# Editing a nanobody against Xylella fastidiosa single-stranded DNA-binding protein

The surface covered by this nanobody, on the single-stranded DNA-binding protein of Xylella fastidiosa, combined strands and loops. It offered a methionine-bearing turn, several other hydrophobic side chains, and positively charged lysines and arginines.

Target sequence: MSIVRVKDTVLIERSVNTKMGPQVFREQRASVVMGGAYETVFNLKLGTDPLYFTGDYLIHPDSYGTDDYGNLVLRRIKLISLSSALKEFASKESVSLVSSKVA

Starting nanobody: QLQLQESGPGLVKPSETLSLTCTVSGGSILKYYDLWGWIRQPPGKGLEWIGHILYSGRTKYNPSLENRVTISVDTSKNQFSLKLSSVTAADTAVYYCARVSFDPNSDDYSEYRGQGTLVTVSS

Predicted starting complex, target first:
């Protein structure tokens, strides 16, 4: 299971020079949880998205694409909140049990 | 096959506003981590960046020009523009619109530039 962990809400702004002036990336520190206790740290490019809250996440399906040869590749990595997804499933289950099939 | 095409008047009078449009085909403006903007090359001199639009929609300008320059985008026409006010003979140059396209997960990028259009500032 590919869990992405966010441990702080520190915005990292980083400048890369080009012939057309500087690009500024907004980044956030994250890690991929490996088996056992190991984590691999990386910087997540945020684009225009707000910082992620601390917590555990899944890689959003919109993060994937294909290259010119039809290979699966990672595009811009986006995250979905594990806790928000679990709350949504729990909320739907409660509503389904109470509301009885007609809304 | 991305294409960038500059258009606008080739002759501008001193003190007036230089106005150019870049029409983009084969790609969309403000997607991914692209920069879209303008550079120029005065006769016998090197390239000078003028300014660009970040993927966030914010603009950044060369500090030497920032009080005279405006760059705007019209996404419905897939166009972006340059306005440079209060021009002098020093603003005579070949003007290029350009794109820098970053890989979404690294700092690797490519540059793509239009053919250029000469703008002469003369009475």

All structures and binding outcomes described here came from computation, not measurement. Each mutant was built on the baseline, the best design up to that point, and compared with it. Numbering runs sequentially along each chain rather than following an antibody scheme, and residues belong to the nanobody unless marked as the target's.

## CDR2 and its neighbouring loops

Leu54Ser, in CDR2, was predicted to boost binding. Leucine had only grazed target Pro22 and Gln23, and serine still brushed the latter. Next door, Tyr55 gained a hydrogen bond to target Gln23, so the smaller residue may have let its neighbours settle. This mutant became the baseline.

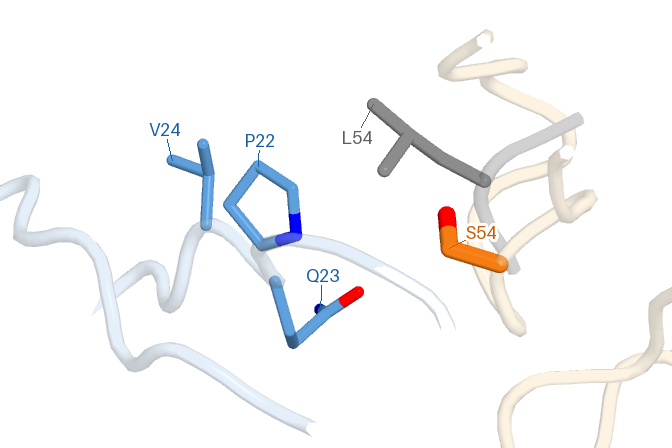
Leu54Ser beside target Pro22, Gln23 and Val24, with the old side chain gray, the new one orange and target residues blue. Throughout, dashed lines are the polar contacts of just the one model drawn; the text follows the consensus of the predictions, so the two can differ.

Together, the CDR1 edits Tyr33His and Gly37Val were predicted to be severely damaging. Tyr33 had rested against target Lys45, Gly47 and Arg76, while Gly37 lay just within reach of target Met20. No reliable pose emerged, leaving lost ring contacts and crowding by valine as untested explanations.

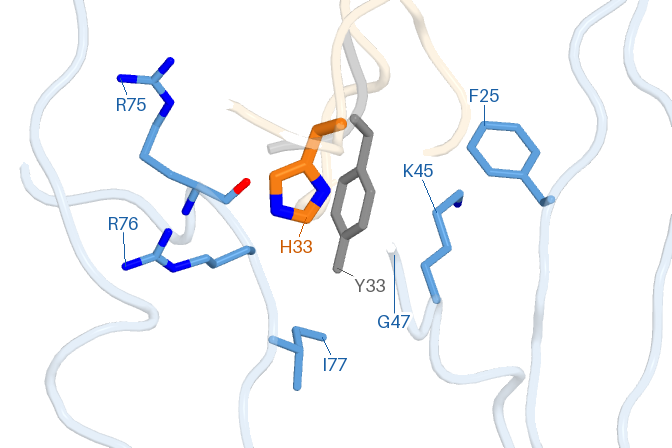
Tyr33His, laid onto the earlier design's pose, near target Lys45, Gly47 and Arg76.

Arg58Leu in CDR2, paired with Ser106Phe in CDR3, was predicted to diminish binding. Leucine reached target Thr48, whereas arginine had no lasting partner. Position 106, however, lost its backbone hydrogen bond to target Lys45, and the new ring found no steady contact, perhaps outweighing that gain.

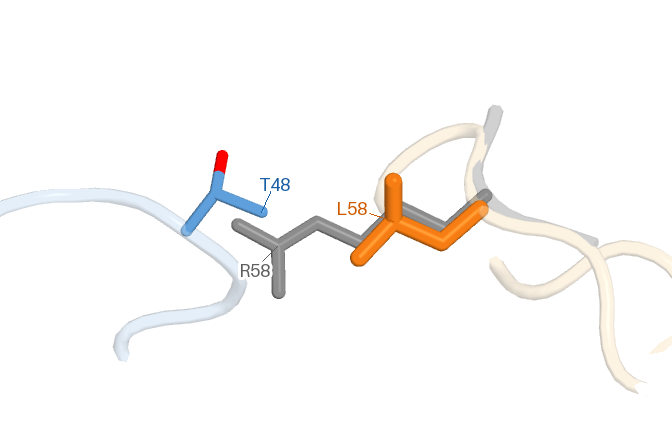
Arg58Leu beside target Thr48, with the old binder laid onto the new pose.

Predicted binding also diminished with Ser54Tyr and the CDR3 edit Val100Ala. The mutant could not be placed with confidence. Plausibly, tyrosine was too bulky beside target Gln23, or alanine too short to keep valine's contact with target Met20.

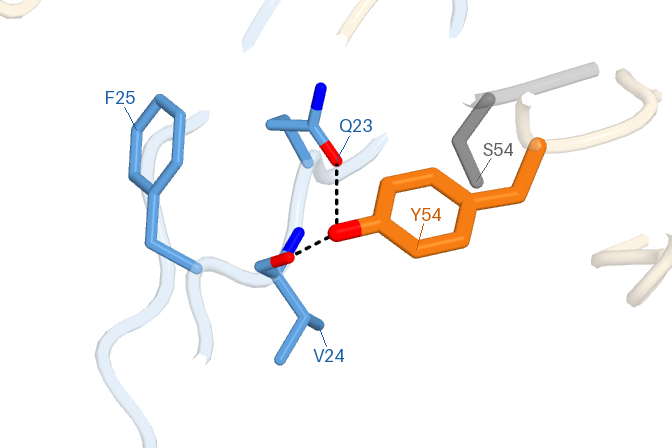
Ser54Tyr near target Gln23, Val24 and Phe25.

## Along CDR3

Combining Phe102Tyr with Ser106Gly was predicted to diminish binding sharply. Phe102 had nestled among target Val16, Thr18, Gln23 and Phe25, and the Ser106 backbone had bonded to target Lys45. An added hydroxyl might fit poorly and glycine might loosen the loop, but there was no dependable pose to check.

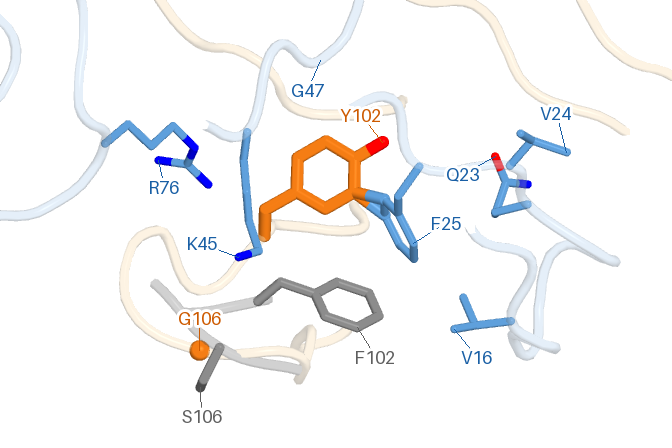
Phe102Tyr and Ser106Gly with target Val16, Gln23, Phe25 and Lys45.

On its own, Val100Tyr was predicted to be highly damaging. Valine had made a compact hydrophobic contact with target Met20. The mutant's placement was uncertain, but the result suggested too little room there for an aromatic ring.

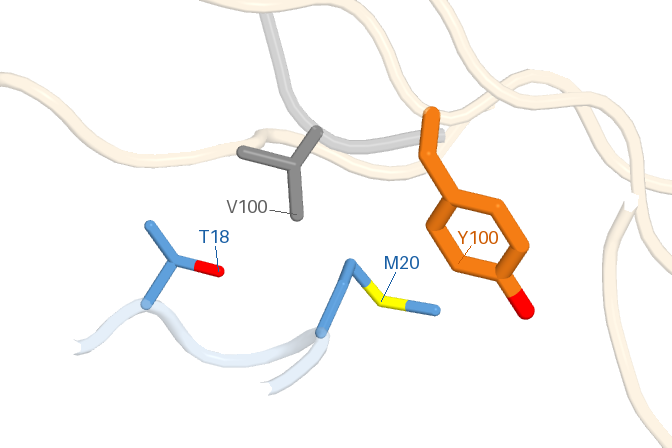
Val100Tyr beside target Thr18 and Met20.

Asp103Ser with Asn105Phe was predicted to boost binding greatly. Asparagine had merely skimmed target Leu74 and Ile77, whereas phenylalanine lay against both, a natural match for hydrophobic side chains. Position 103 kept its backbone hydrogen bond to target Lys45.

Elsewhere, Asp34 formed a salt bridge with target Arg75, Ser101 hydrogen-bonded to that same arginine, and Arg99 paired with target Asp68. The contributions of the two edits could not be separated, and both entered the baseline.

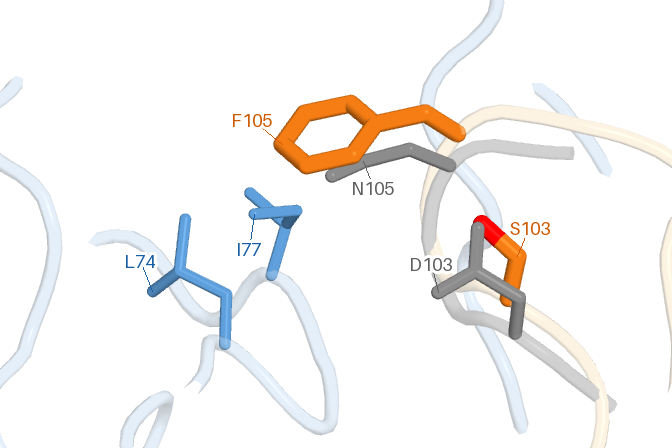
Asn105Phe and Asp103Ser, with target Leu74 and Ile77.

At the same positions, Ser103Thr and Phe105Leu were predicted to diminish binding. Leucine still covered target Leu74 and Ile77, but position 103 lost its bond to target Lys45, and the Asp34 salt bridge disappeared. Threonine's branching or the missing ring may have shifted the loop.

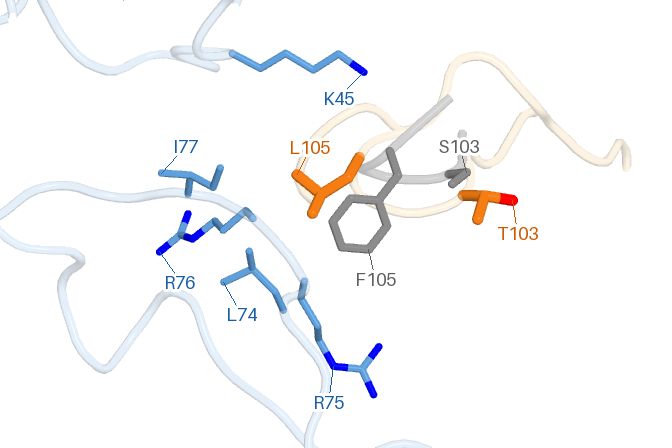
Phe105Leu and Ser103Thr near target Lys45, Leu74 and Ile77, with the old binder laid onto the new pose.

## Around the target's arginines and methionine turn

The mutant carrying Tyr33Thr and Ser54Ala showed greatly diminished predicted binding. Neither new residue held a steady contact. Tyr33 had hydrogen-bonded to the backbone of target Lys45 and Ile77 and leaned on target Arg76, a span probably beyond threonine, although losing the Ser54 hydroxyl may also have mattered.

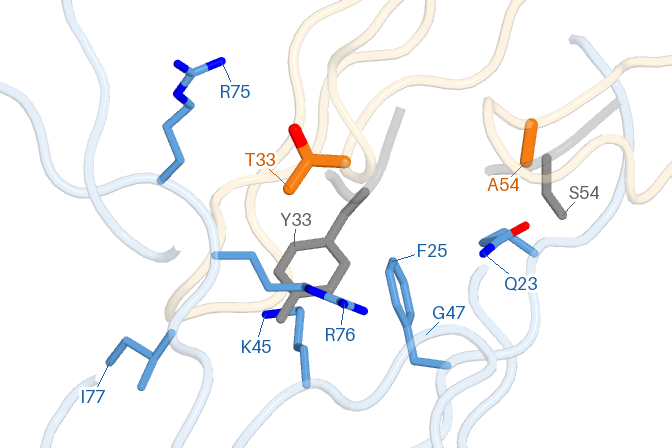
Tyr33Thr and Ser54Ala with target Gln23, Lys45, Arg76 and Ile77.

Tyr32Phe in CDR1 and Val100Leu in CDR3 were predicted to be tolerated, leaving binding about level. Phenylalanine kept the ring contacts with target Arg75 and Arg76, suggesting that the hydroxyl was dispensable. Leucine retained target Met20 and also reached target Thr18 and Lys19. Without a net gain, neither edit was kept.

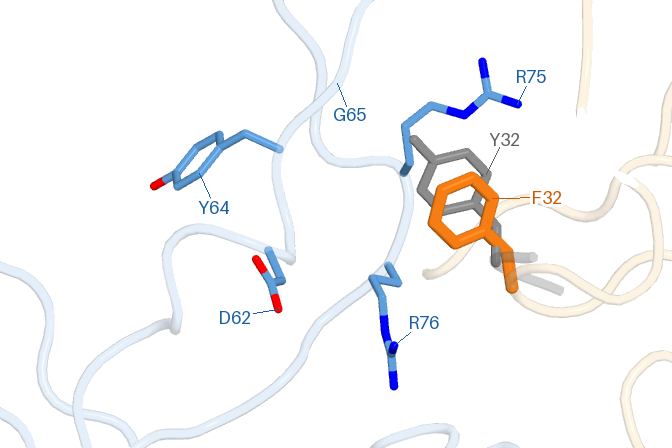
Tyr32Phe near target Tyr64, Arg75 and Arg76.

The CDR2 edit Lys60Tyr was predicted to be neutral. It traded lysine's contact with target Pro22 for glancing touches along target Pro22, Gln23 and Val24. This position seemed undemanding, and the baseline stayed as it was.

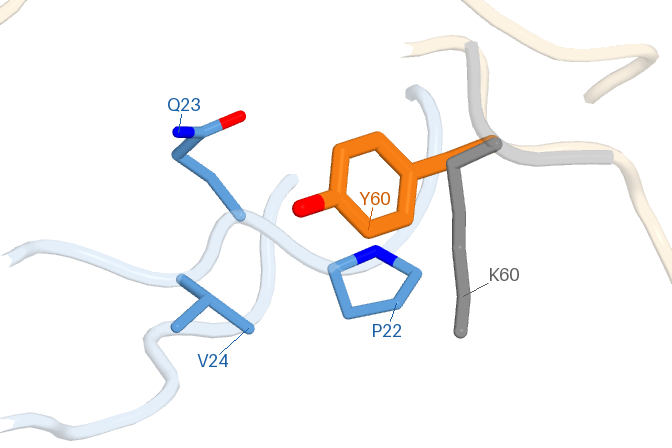
Lys60Tyr alongside target Pro22, Gln23 and Val24.

Introducing Asp34Thr in CDR1 and Ser101Asp in CDR3 was predicted to be very damaging. Both positions let go of target Arg75, and the salt bridge from Arg99 to target Asp68 vanished too. A negative charge at 101 apparently could not stand in for the one at 34, as salt bridges depend on geometry as well as charge.

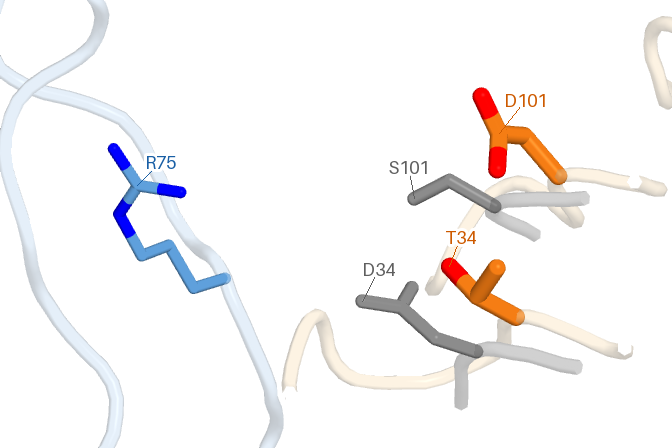
Asp34Thr and Ser101Asp with target Arg75.

Tyr55Arg in CDR2 plus Tyr109Leu in CDR3 was predicted to diminish binding steeply. Arginine kept none of Tyr55's contacts with target Gln23, Phe25 and Gly47, and its charge may have suited this basic surface poorly. Leu109 touched target Thr18 and Phe25 but lacked tyrosine's hydrogen bond to the backbone of target Lys19.

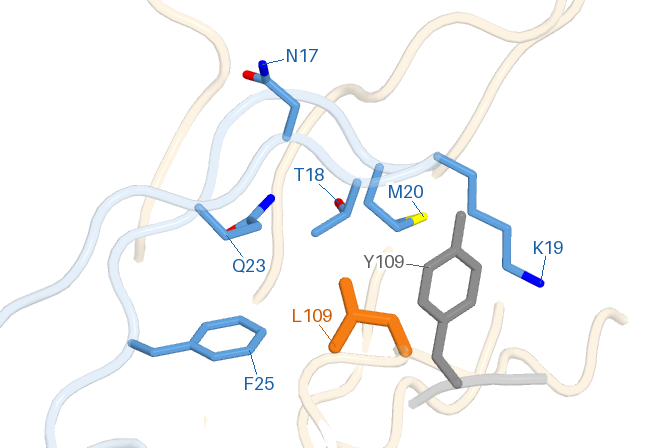
Tyr109Leu near target Thr18, Lys19 and Phe25.

Tyr55Ser, accompanied by Glu111Met in CDR3, was predicted to be advantageous. Serine also gave up Tyr55's contacts, so that ring was evidently not essential. Methionine settled against target Lys19, which glutamate had hardly reached, perhaps exploiting the hydrocarbon stem of the lysine. Neither edit was tested alone, and both were carried into the baseline.

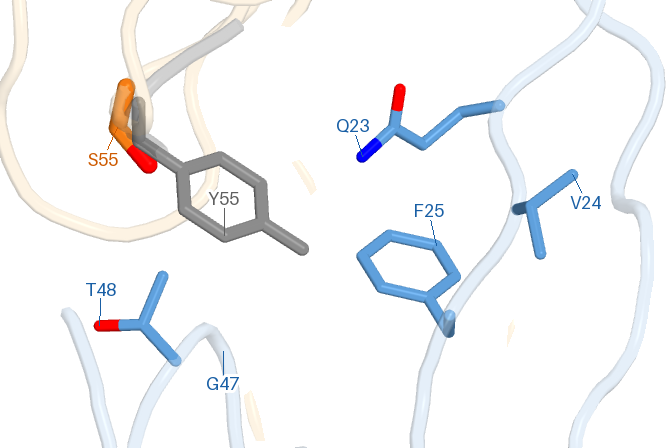
Tyr55Ser near target Gln23, Phe25 and Gly47.

## The face formed by CDR1 and CDR3

Tyr32Gln and Phe102Thr together were predicted to be strongly damaging. They removed one ring from target Arg75 and Arg76 and another from the patch around target Val16 and Phe25. No trustworthy pose was found, but smaller polar side chains would presumably cover these surfaces less well.

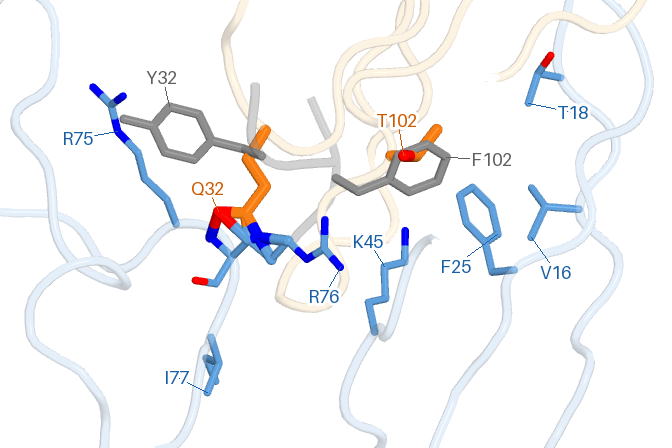
Phe102Thr and Tyr32Gln with target Val16, Phe25, Arg75 and Arg76.

With Asp34Leu and Tyr109Ala, binding was predicted to diminish drastically. Leucine could not supply the salt bridge to target Arg75, and alanine lacked the ring and hydroxyl suited to target Thr18 and Lys19. Either loss could have been responsible, and the mutant's pose remained unresolved.

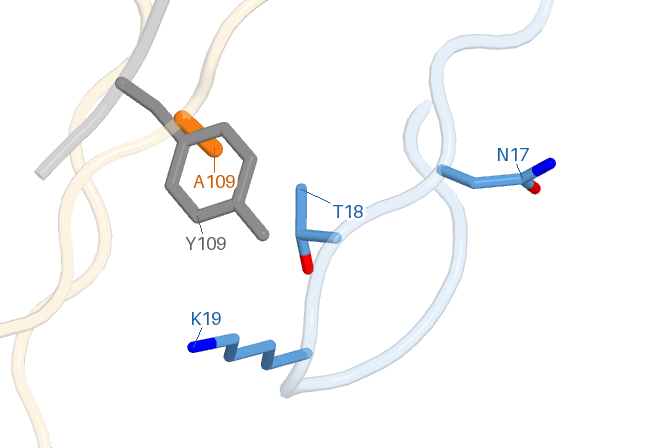
Tyr109Ala, laid onto the earlier design's pose, beside target Asn17, Thr18 and Lys19.

Pairing Leu35Phe with the reversion Phe105Asn was predicted to be highly damaging. Position 35 still touched target Gln23. Asparagine hydrogen-bonded to the backbone of target Leu74 and Arg75, replacing the ring's packing against target Phe42, Leu74 and Ile77, while Tyr32 left the target's arginines. Polar bonds seemed a poor exchange for hydrophobic burial, though added bulk at 35 may have contributed.

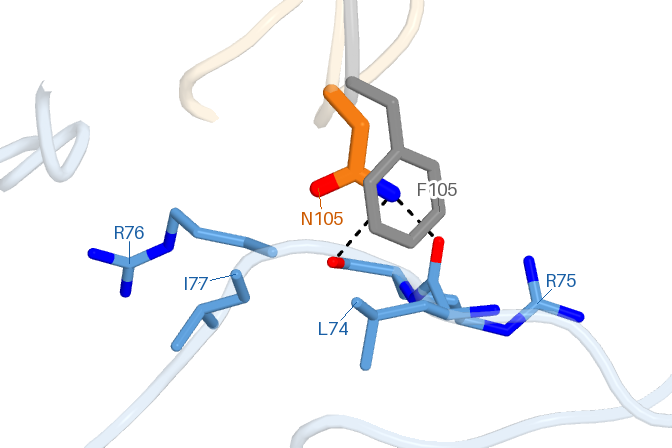
Phe105Asn near target Leu74, Arg75 and Ile77, with the old binder laid onto the new pose.

The CDR3 edits Arg99Lys and Pro104Asn were predicted to diminish binding severely. Lysine lost the salt bridge to target Asp68 yet stayed near the like charge of target Arg75. Asparagine exchanged proline's packing against target Leu74, Arg76 and Ile77 for hydrogen bonds to target Lys45, Leu74 and Arg75, and may have made the loop less rigid.

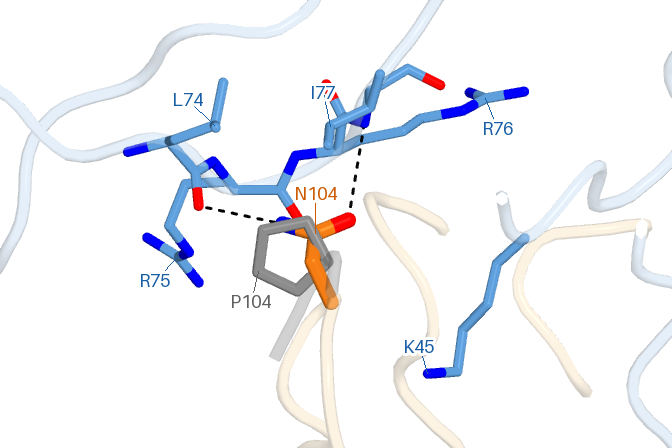
Pro104Asn among target Lys45, Leu74, Arg75, Arg76 and Ile77.

## The whole interface

The best design overall carried Leu54Ser, Tyr55Ser, Asp103Ser, Asn105Phe and Glu111Met. Together these edits were predicted to boost binding far above that of the starting nanobody, and the interface was modelled with confidence.

Final nanobody: QLQLQESGPGLVKPSETLSLTCTVSGGSILKYYDLWGWIRQPPGKGLEWIGHISSSGRTKYNPSLENRVTISVDTSKNQFSLKLSSVTAADTAVYYCARVSFSPFSDDYSMYRGQGTLVTVSS

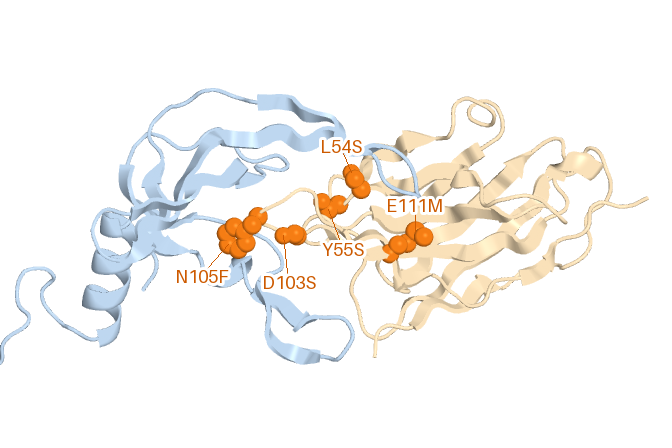
The final complex, with the target pale blue, the binder pale orange and side chains that differ from the start as orange spheres.

The predictions favored a hydrophobic CDR3 face: Phe102 against target Val16 and Phe25, and Pro104 and Phe105 against target Leu74 and Ile77. Beside target Met20, position 100 suited a medium aliphatic residue, valine or leucine, while Tyr109 and Met111 met target Lys19. In CDR1, the preferred designs had an aromatic ring at 32 and tyrosine at 33, both against target Arg76.

The favored polar contacts joined Asp34 and Ser101 to target Arg75, Arg99 to target Asp68, and the backbones of Ser103 and Ser106 to target Lys45. Small serines sufficed at 54 and 55. Although most of the evidence came from paired edits, the predictions argued against a large ring at 100, against replacing the CDR1 and CDR3 contact rings with small or polar side chains, and against disturbing the salt bridges to target Arg75 and Asp68.